# Mutations in a minibinder designed against an Acetobacterium DUF1492 domain-containing protein

Target sequence: MQKQIRAEIEECVRERIRIKAFLDTVKMPKLRTVLQLTYIECLDVDEIAIRLDYCSRQIQRLQDQALDLLET

Starting binder sequence: SEFEKTIKEALKLIEIIEKLFKKGEIEEAAKLAEKNLKFVKKFRKKLKKNGASKKRIKKLNKIISALKGILFMVKIGSSPKNIVKNMEKNRKRL

Here is the predicted structure of the unmutated complex.
């Protein structure tokens, strides 16, 4: 039981490191930051808007732009 | 209306996708997300050709963005738990 819980925590940490390494390859700082807040910190659009002092619509546009750039 | 029915169907499919991730059915969830994305994209193209309002196109764009985000998370190897967490955060915007 305790070993299973520790293994799950370690896997979660490795997942975050892997995702962060991928996002660090995104060269546009605004897009990278929005992706990090969305997919690593798991903030919603309103939370990101507050964090970055943008309106929620601008965050949505940046998210869309980032996803379109990375779509292959 | 056809628009309201289509939105309702797309959102119901997103609920099913979330349930599949909760079961750990990653491949099936991704396949359904791709099918839903293609369906909604085709519908958006139809509505744009027919002069649909900006409000309706914005609603479709939100659904399309959610599905693209889901597929992105699968592509980069996010766990089903993390994907569900992100989907739950995004639900209120849909």
């Amino acid at each position: 039981m305790q070993k299973q819980i520790r293994a799950e925590i370690e896997e979660c940490v490795r997942e975050r490191i892997r995702i962060k390494a991928f996002l660090d390859t995104v060269k546009m700082p605004k897009l990278r930051t929005v992706l990090q807040l969305t997919y690593i910190e798991c903030l919603d659009v309103d939370e990101i808007a507050i964090r970055l002092d943008y309106c929620s619509r601008q965050i949505q546009r940046l998210q869309d732009q980032a996803l379109d750039l990375l779509e292959t | 209306s056809e628009f309201e029915k289509t939105i309702k169907e797309a959102l119901k499919l997103i609920e099913i996708i979330e349930k599949l991730f909760k079961k750990g059915e990653i491949e099936e969830a991704a396949k359904l997300a791709e099918k839903n994305l293609k369906f909604v994209k085709k519908f958006r193209k139809k509505l744009k050709k027919n002069g649909a309002s900006k409000k309706r196109i914005k609603k479709l764009n939100k659904i399309i963005s959610a599905l693209k985000g889901i597929l992105f998370m699968v592509k980069i190897g996010s766990s089903p738990k993390n994907i569900v967490k992100n989907m739950e955060k995004n639900r209120k915007r849909l």

The site on this DUF1492 domain-containing protein is mostly helical. The target's Ile19, Phe22, Tyr39, Leu67 and Leu70 form a hydrophobic patch, bordered by acidic residues including Glu15, Asp44, Glu47, Asp64, Asp68 and Glu71. The 94-residue binder meets it mainly with helices 3 and 4 and the loop between them.

All structures and outcomes here come from a predictive model, and real binding may differ. Each variant is made from the running best and compared with it. Mutations are always in the binder.

## 1. Ser65Asp

Ser65, in binder helix 3, hydrogen-bonds to the target's Asp64. Aspartate here is predicted to destabilize the complex. It lies against Asp64, probably replacing a favorable contact with repulsion between carboxylates. Binder Ser79 also loses a hydrogen bond to target Glu15. The serine stays.

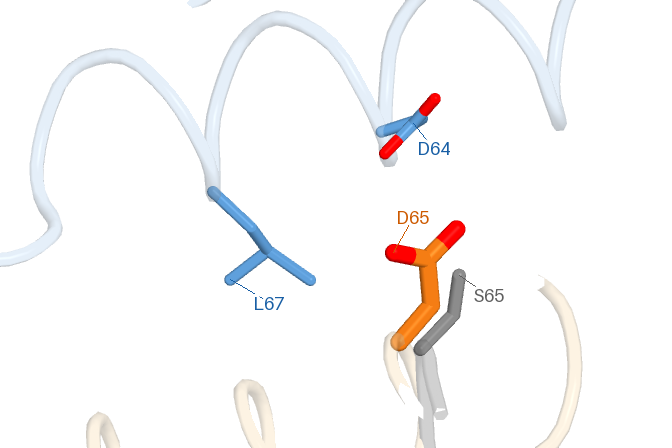
Ser65Asp with target Asp64 and Leu67; in the close-ups, the old side chain is gray, the new one orange and target residues blue. In every panel, a dashed line is a polar contact in that particular model; the text counts only contacts that most of the models share.

## 2. Lys58Arg + Lys89Arg

Lys58, in helix 3, sits near the like-charged Arg57 of the target. Lys89, in helix 4, rests on target Asp44 and forms a salt bridge with Glu47. The pair is inferior by the score and is dropped. Arg58 lies against Arg57, while Arg89 leaves both acids for target Cys42. The lost salt bridge is a plausible cause, although the mutations are not separated.

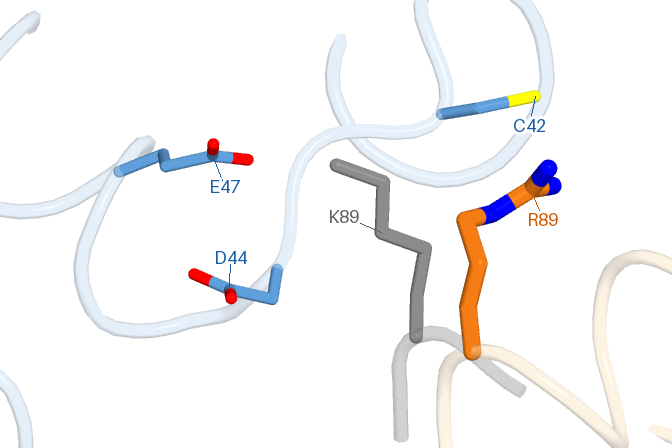
Lys89Arg with target Cys42, Asp44 and Glu47.

## 3. Lys41Val

Lys41 reaches from helix 2 to pair with the target's Glu71. Valine leaves the score essentially unchanged and is not adopted. It makes no lasting contact with the target, suggesting that this salt bridge contributes little, as is common for exposed ion pairs.

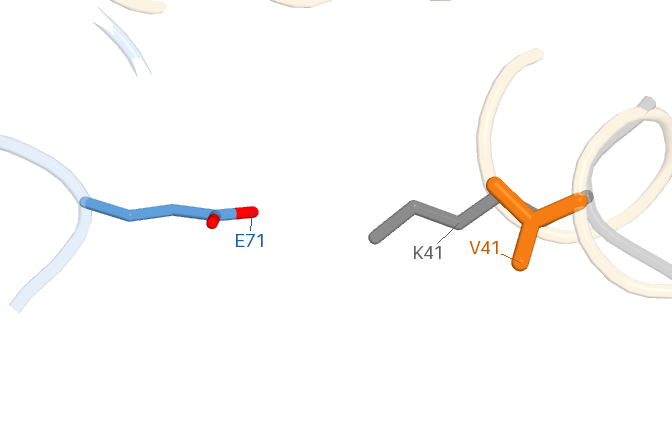
Lys41Val with target Glu71.

## 4. Arg93Asn

At the end of helix 4, Arg93 lies against target Val45 and forms a salt bridge with Asp46. The variant is predicted to bind about as well as the running best, which stands. Asn93 only grazes Val45, but binder Lys92 takes over the pairing with Asp46, which may compensate.

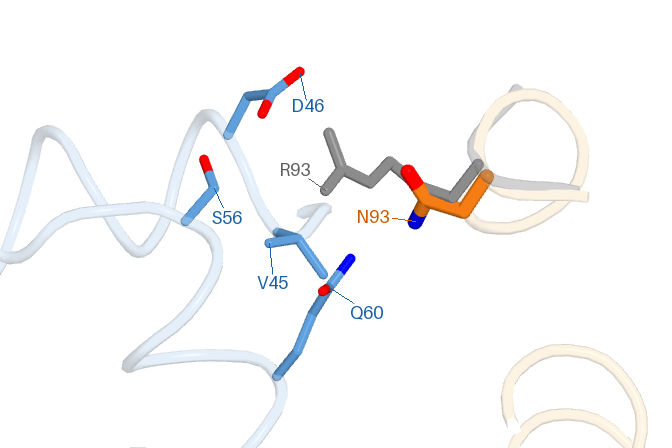
Arg93Asn with target Val45, Asp46, Ser56 and Gln60.

## 5. Phe72Arg

Phe72, in helix 3, nestles among the target's Phe22, Tyr39, Leu67 and Leu70. Arginine is predicted to destabilize the complex severely, and is rejected. The model finds no reliable binding arrangement. Burying a charge in place of an aromatic ring would be costly in this hydrophobic patch.

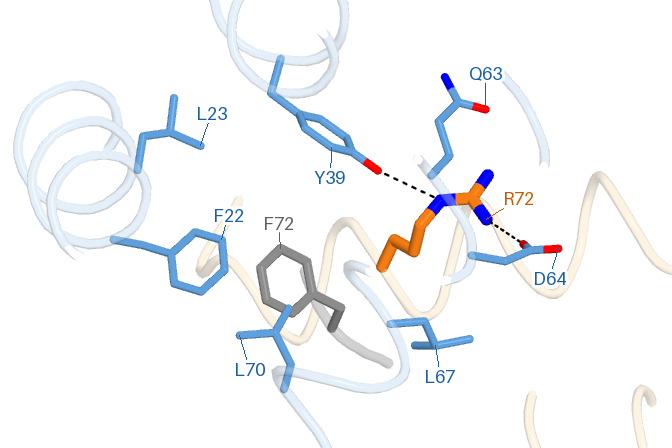
Phe72Arg with target Phe22, Leu23, Tyr39, Gln63, Asp64, Leu67 and Leu70.

## 6. Asn86Met

Asn86, in helix 4, sits against the target's Cys42. With methionine, the binder is predicted to bind far worse, so asparagine is kept. The variant cannot be placed on the target with confidence. A longer side chain may not fit here, but no dependable contacts are available to show this.

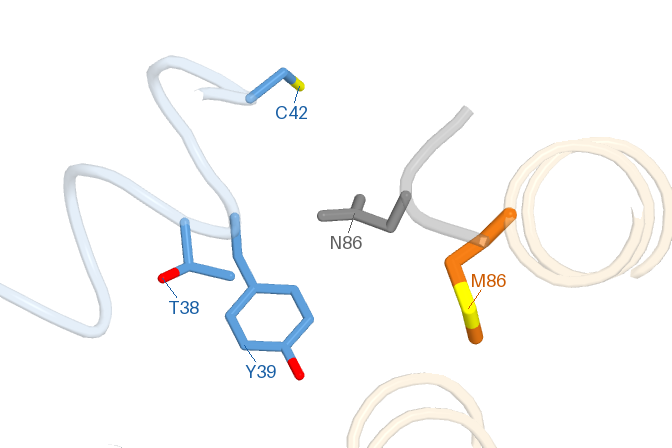
Asn86Met with target Thr38, Tyr39 and Cys42.

## 7. Lys92Arg

Lys92, in helix 4, rests on the target's Asp44 and forms a salt bridge with it. The score hardly moves, and the running best is unchanged. Arg92 keeps the salt bridge without the close packing, so either positive side chain appears to serve.

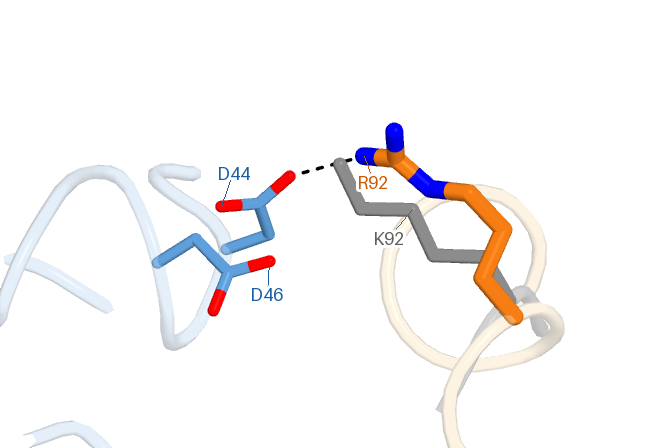
Lys92Arg with target Asp44 and Asp46.

## 8. Ser78His

Ser78, in the loop between helices 3 and 4, only brushes target Glu15 and Ile19. The histidine variant is inferior by the score and is set aside. Its position on the target is uncertain. A rigid, polar ring may be awkward beside the hydrophobic Ile19.

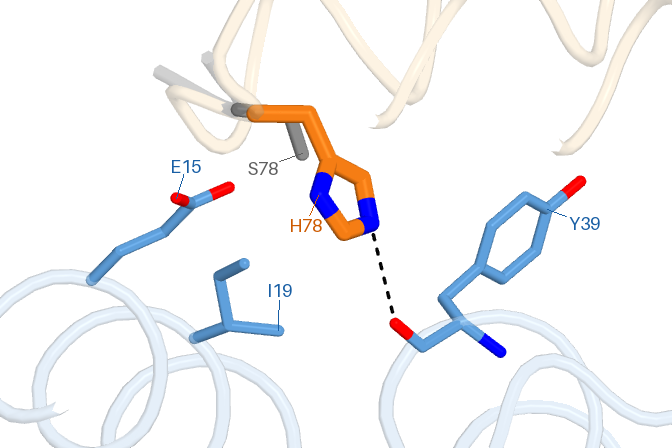
Ser78His with target Glu15, Ile19 and Tyr39.

## 9. Lys58Arg + Ser78Met

Lys58 is close to the target's Arg57, and Ser78 makes only glancing contact with Glu15 and Ile19. Together the mutations are predicted to stabilize the complex, and both enter the running best.

Met78 packs against target Ile19 and Tyr39, extending the hydrophobic interface, whereas Arg58 still faces a like charge. The flexible, nonpolar methionine is therefore the likelier contributor, though it is not tested alone. Elsewhere, binder Arg93 gains a hydrogen bond to target Gln60, and binder Lys41 loses its salt bridge.

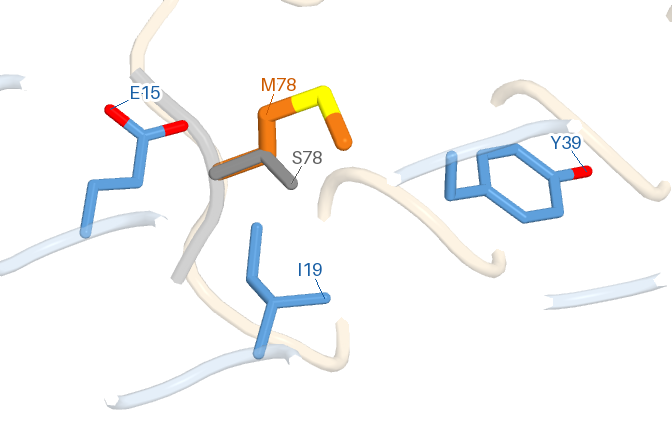
Ser78Met with target Glu15, Ile19 and Tyr39.

## 10. Gly77Ile

Gly77 lies in the same loop, where in the starting design its backbone hydrogen-bonds to the target's Arg18. Isoleucine is far inferior by the score and is discarded. No convincing complex emerges. Glycine can adopt backbone angles that a beta-branched residue cannot, so the mutation may distort the turn.

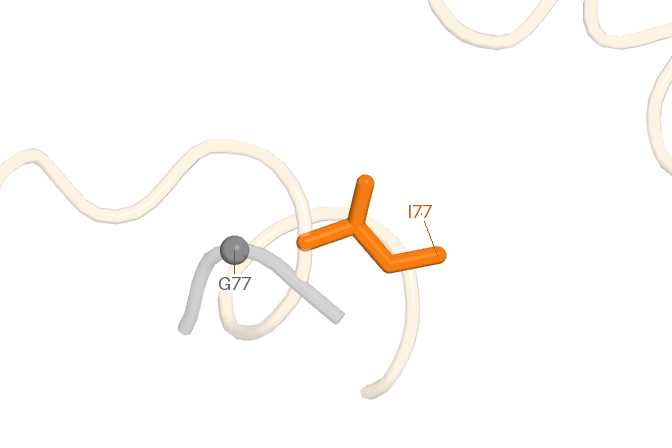
Gly77Ile, with the variant overlaid on the earlier design's pose and no target residue near enough to draw.

## 11. Lys68His + Asn82Tyr

Binder Lys68, in helix 3, forms a salt bridge with target Asp68. Binder Asn82, in helix 4, hydrogen-bonds to target Glu15. The double mutant is predicted to bind much worse and is not retained. The model is unsure how it docks. Histidine gives up most of the positive charge and tyrosine adds considerable bulk, so either or both could be responsible.

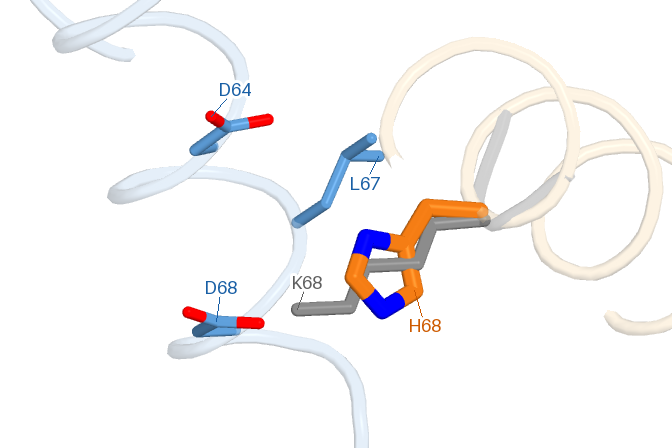
Lys68His, with the variant overlaid on the earlier design's pose, beside target Asp64, Leu67 and Asp68.

## 12. Arg93Ser

Arg93 now lies against target Val45 and hydrogen-bonds to Gln60. The serine variant is superior by the score and becomes the running best.

Ser93 has no persistent target contact, but helix 3 gains some. Binder Lys62 meets target Gln60, and binder Lys68 pairs with target Asp64 and rests on Leu67. Removing the arginine may let this helix settle closer. Shortening alone is an incomplete explanation, since asparagine makes no difference in the earlier background of variant 4.

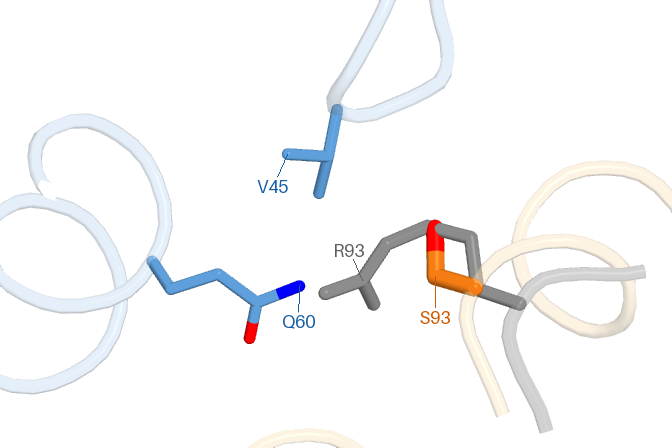
Arg93Ser with target Val45 and Gln60.

## 13. Phe72Tyr + Ile76Val

Both residues face the target's hydrophobic patch from helix 3, with Phe72 against Phe22, Tyr39, Leu67 and Leu70, and Ile76 against Ile19 and Phe22. A large destabilization of the complex is predicted, and neither mutation is kept.

Tyr72 loses target Phe22. Val76 retains both partners and adds a backbone hydrogen bond to target Arg18. In the adjoining loop, binder Met78 loses target Ile19, and Ser79 loses a hydrogen bond to Glu15. The added hydroxyl, the missing carbon or both probably disturb a close fit.

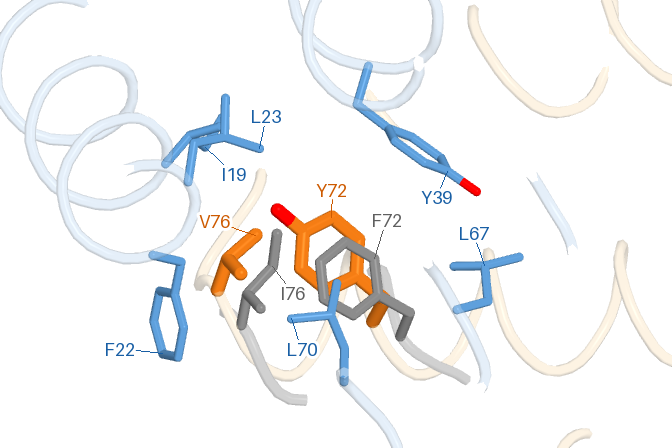
Phe72Tyr + Ile76Val with target Ile19, Phe22, Leu23, Tyr39, Leu67 and Leu70.

## 14. Lys62Met

Lys62, in helix 3, leans on the target's Gln60. Predicted binding is about the same with methionine, and lysine remains. Met62 makes the same contact, which suggests that the positive charge is dispensable here.

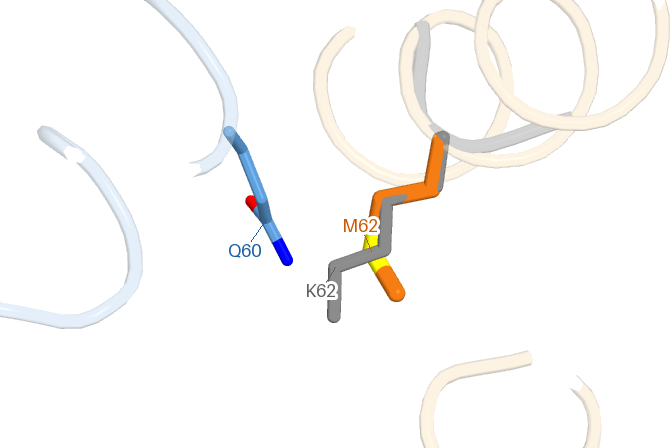
Lys62Met with target Gln60.

## 15. Met73Leu

Met73, in helix 3, packs against the target's Tyr39. The leucine variant is predicted to bind far worse and is abandoned. Leu73 still touches Tyr39, but other contacts along the helix shift: binder Lys62 loses target Gln60, and binder Lys68 exchanges target Asp64 for Glu71. The branched side chain may seat the helix differently, though these changes do not clearly explain so large an effect.

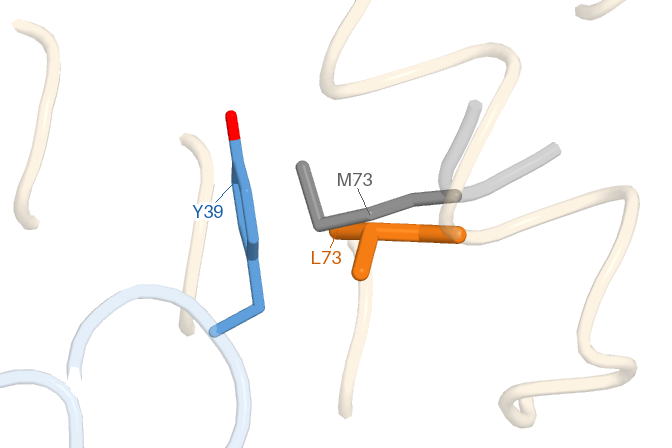
Met73Leu with target Tyr39.

## 16. Lys75Arg

Lys75, near the end of helix 3, hydrogen-bonds to the backbone of target Leu70 and Glu71. Arginine is roughly equivalent by the score and is not carried forward. It keeps the bond to Leu70, and either basic residue should suit the exposed carbonyls at this helix end. Binder Lys62 and Lys68 lose the contacts gained in variant 12 at no evident cost, which casts doubt on their importance.

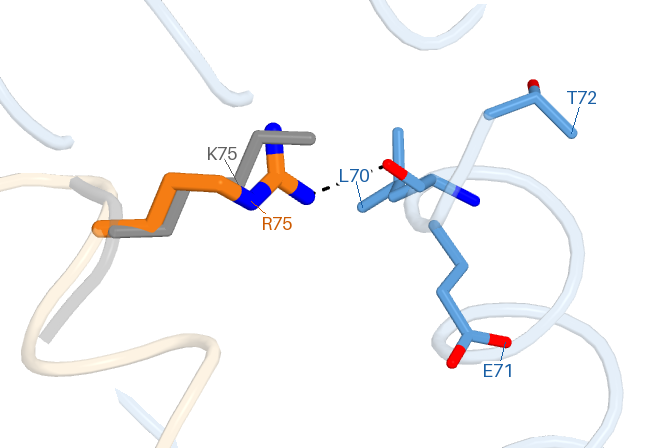
Lys75Arg with target Leu70, Glu71 and Thr72.

## 17. Ser65Thr

In the running best, Ser65 makes only faint contact with target Asp64 and Leu67. Threonine is predicted to bind better and is carried forward.

Thr65 hydrogen-bonds to target Gln60 and Asp64 and packs against Gln63 and Asp64. The backbone of binder Asn61 also bonds to Gln60, while Lys62 moves off it. The extra methyl probably fills space and orients the hydroxyl, without the repulsion that aspartate brings in variant 1.

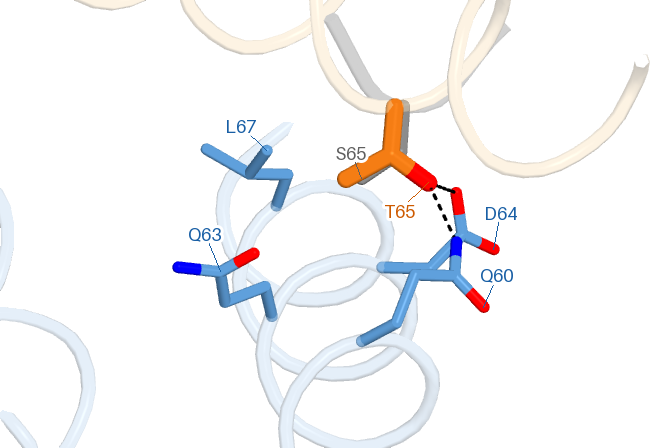
Ser65Thr with target Gln60, Gln63, Asp64 and Leu67.

## 18. Arg58Glu

Binder Arg58 lies against the target's Arg57, despite their like charges. Reversing the charge has little effect on the predicted stability of the complex, so arginine stays. Glu58 forms a salt bridge with Arg57, but binder Lys54 now approaches that same arginine. The new repulsion may offset the gain, or this edge position may simply matter little.

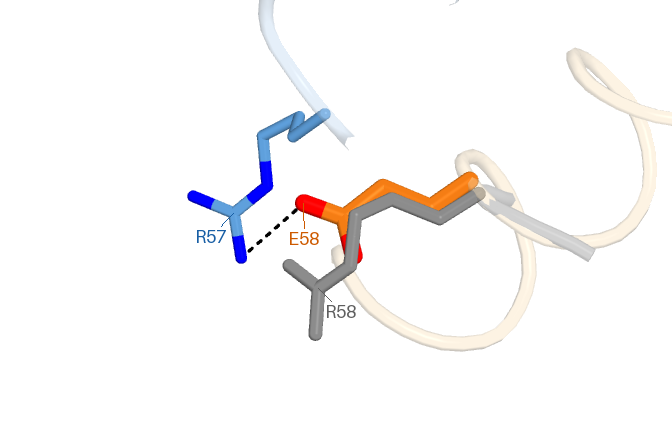
Arg58Glu with target Arg57.

## 19. Gly77Tyr

The loop residue Gly77 now only skims the target's Arg18. By the score, tyrosine is greatly inferior, and glycine is retained. No trustworthy binding arrangement is found. Since an aromatic and a branched side chain fare similarly here, the turn probably depends on glycine's backbone freedom.

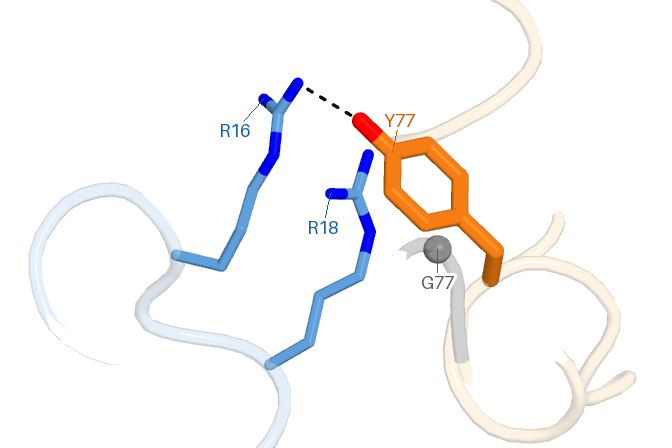
Gly77Tyr with target Arg16 and Arg18.

## The final design

The best design overall is variant 17, which carries Lys58Arg + Ser65Thr + Ser78Met + Arg93Ser. It is predicted to bind far better than the starting design, and its interface is modelled with confidence.

Final binder sequence: SEFEKTIKEALKLIEIIEKLFKKGEIEEAAKLAEKNLKFVKKFRKKLKKNGASKKRIRKLNKIITALKGILFMVKIGMSPKNIVKNMEKNRKSL

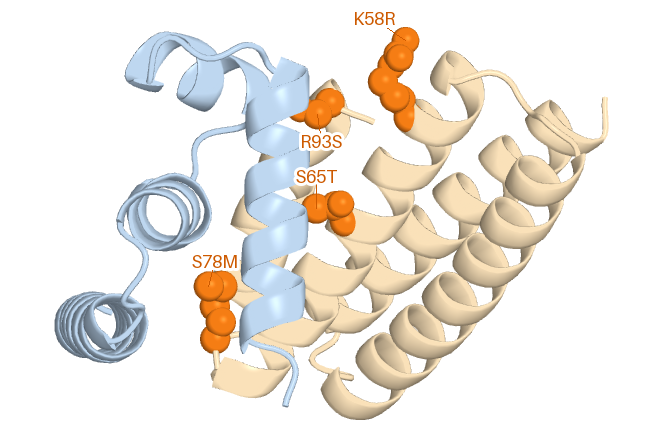
The whole final complex, with the target pale blue, the binder pale orange and side chains that differ from the start as orange spheres.

## What the target wants from a binder

The predictions favor a closely fitted hydrophobic center. Binder Phe72, Met73 and Ile76 cover the target's Ile19, Phe22, Tyr39, Leu67 and Leu70, and a flexible, nonpolar Met78 appears to extend that cover. Arginine at 72 and histidine at 78 are disfavored, and even the conservative Met73Leu and Phe72Tyr + Ile76Val carry large predicted costs. The loop is best left with glycine at 77.

Around this center, the predictions favor compact, neutral polar side chains: threonine at 65 against target Gln60 and Asp64, and asparagine rather than methionine at 86 against Cys42. An acid at 65 is best avoided. Binder Ser79 and Asn82 hydrogen-bond to target Glu15, and binder Lys68 and Lys89 pair with target acids, though none is tested alone. Lysine or arginine serves at 75 and 92.

Peripheral charges appear to matter less. Binder positions 41, 58 and 62 tolerate the loss or reversal of charge tried at each, and serine is favored over arginine at 93. An additional salt bridge at the edge is no assurance of better predicted binding.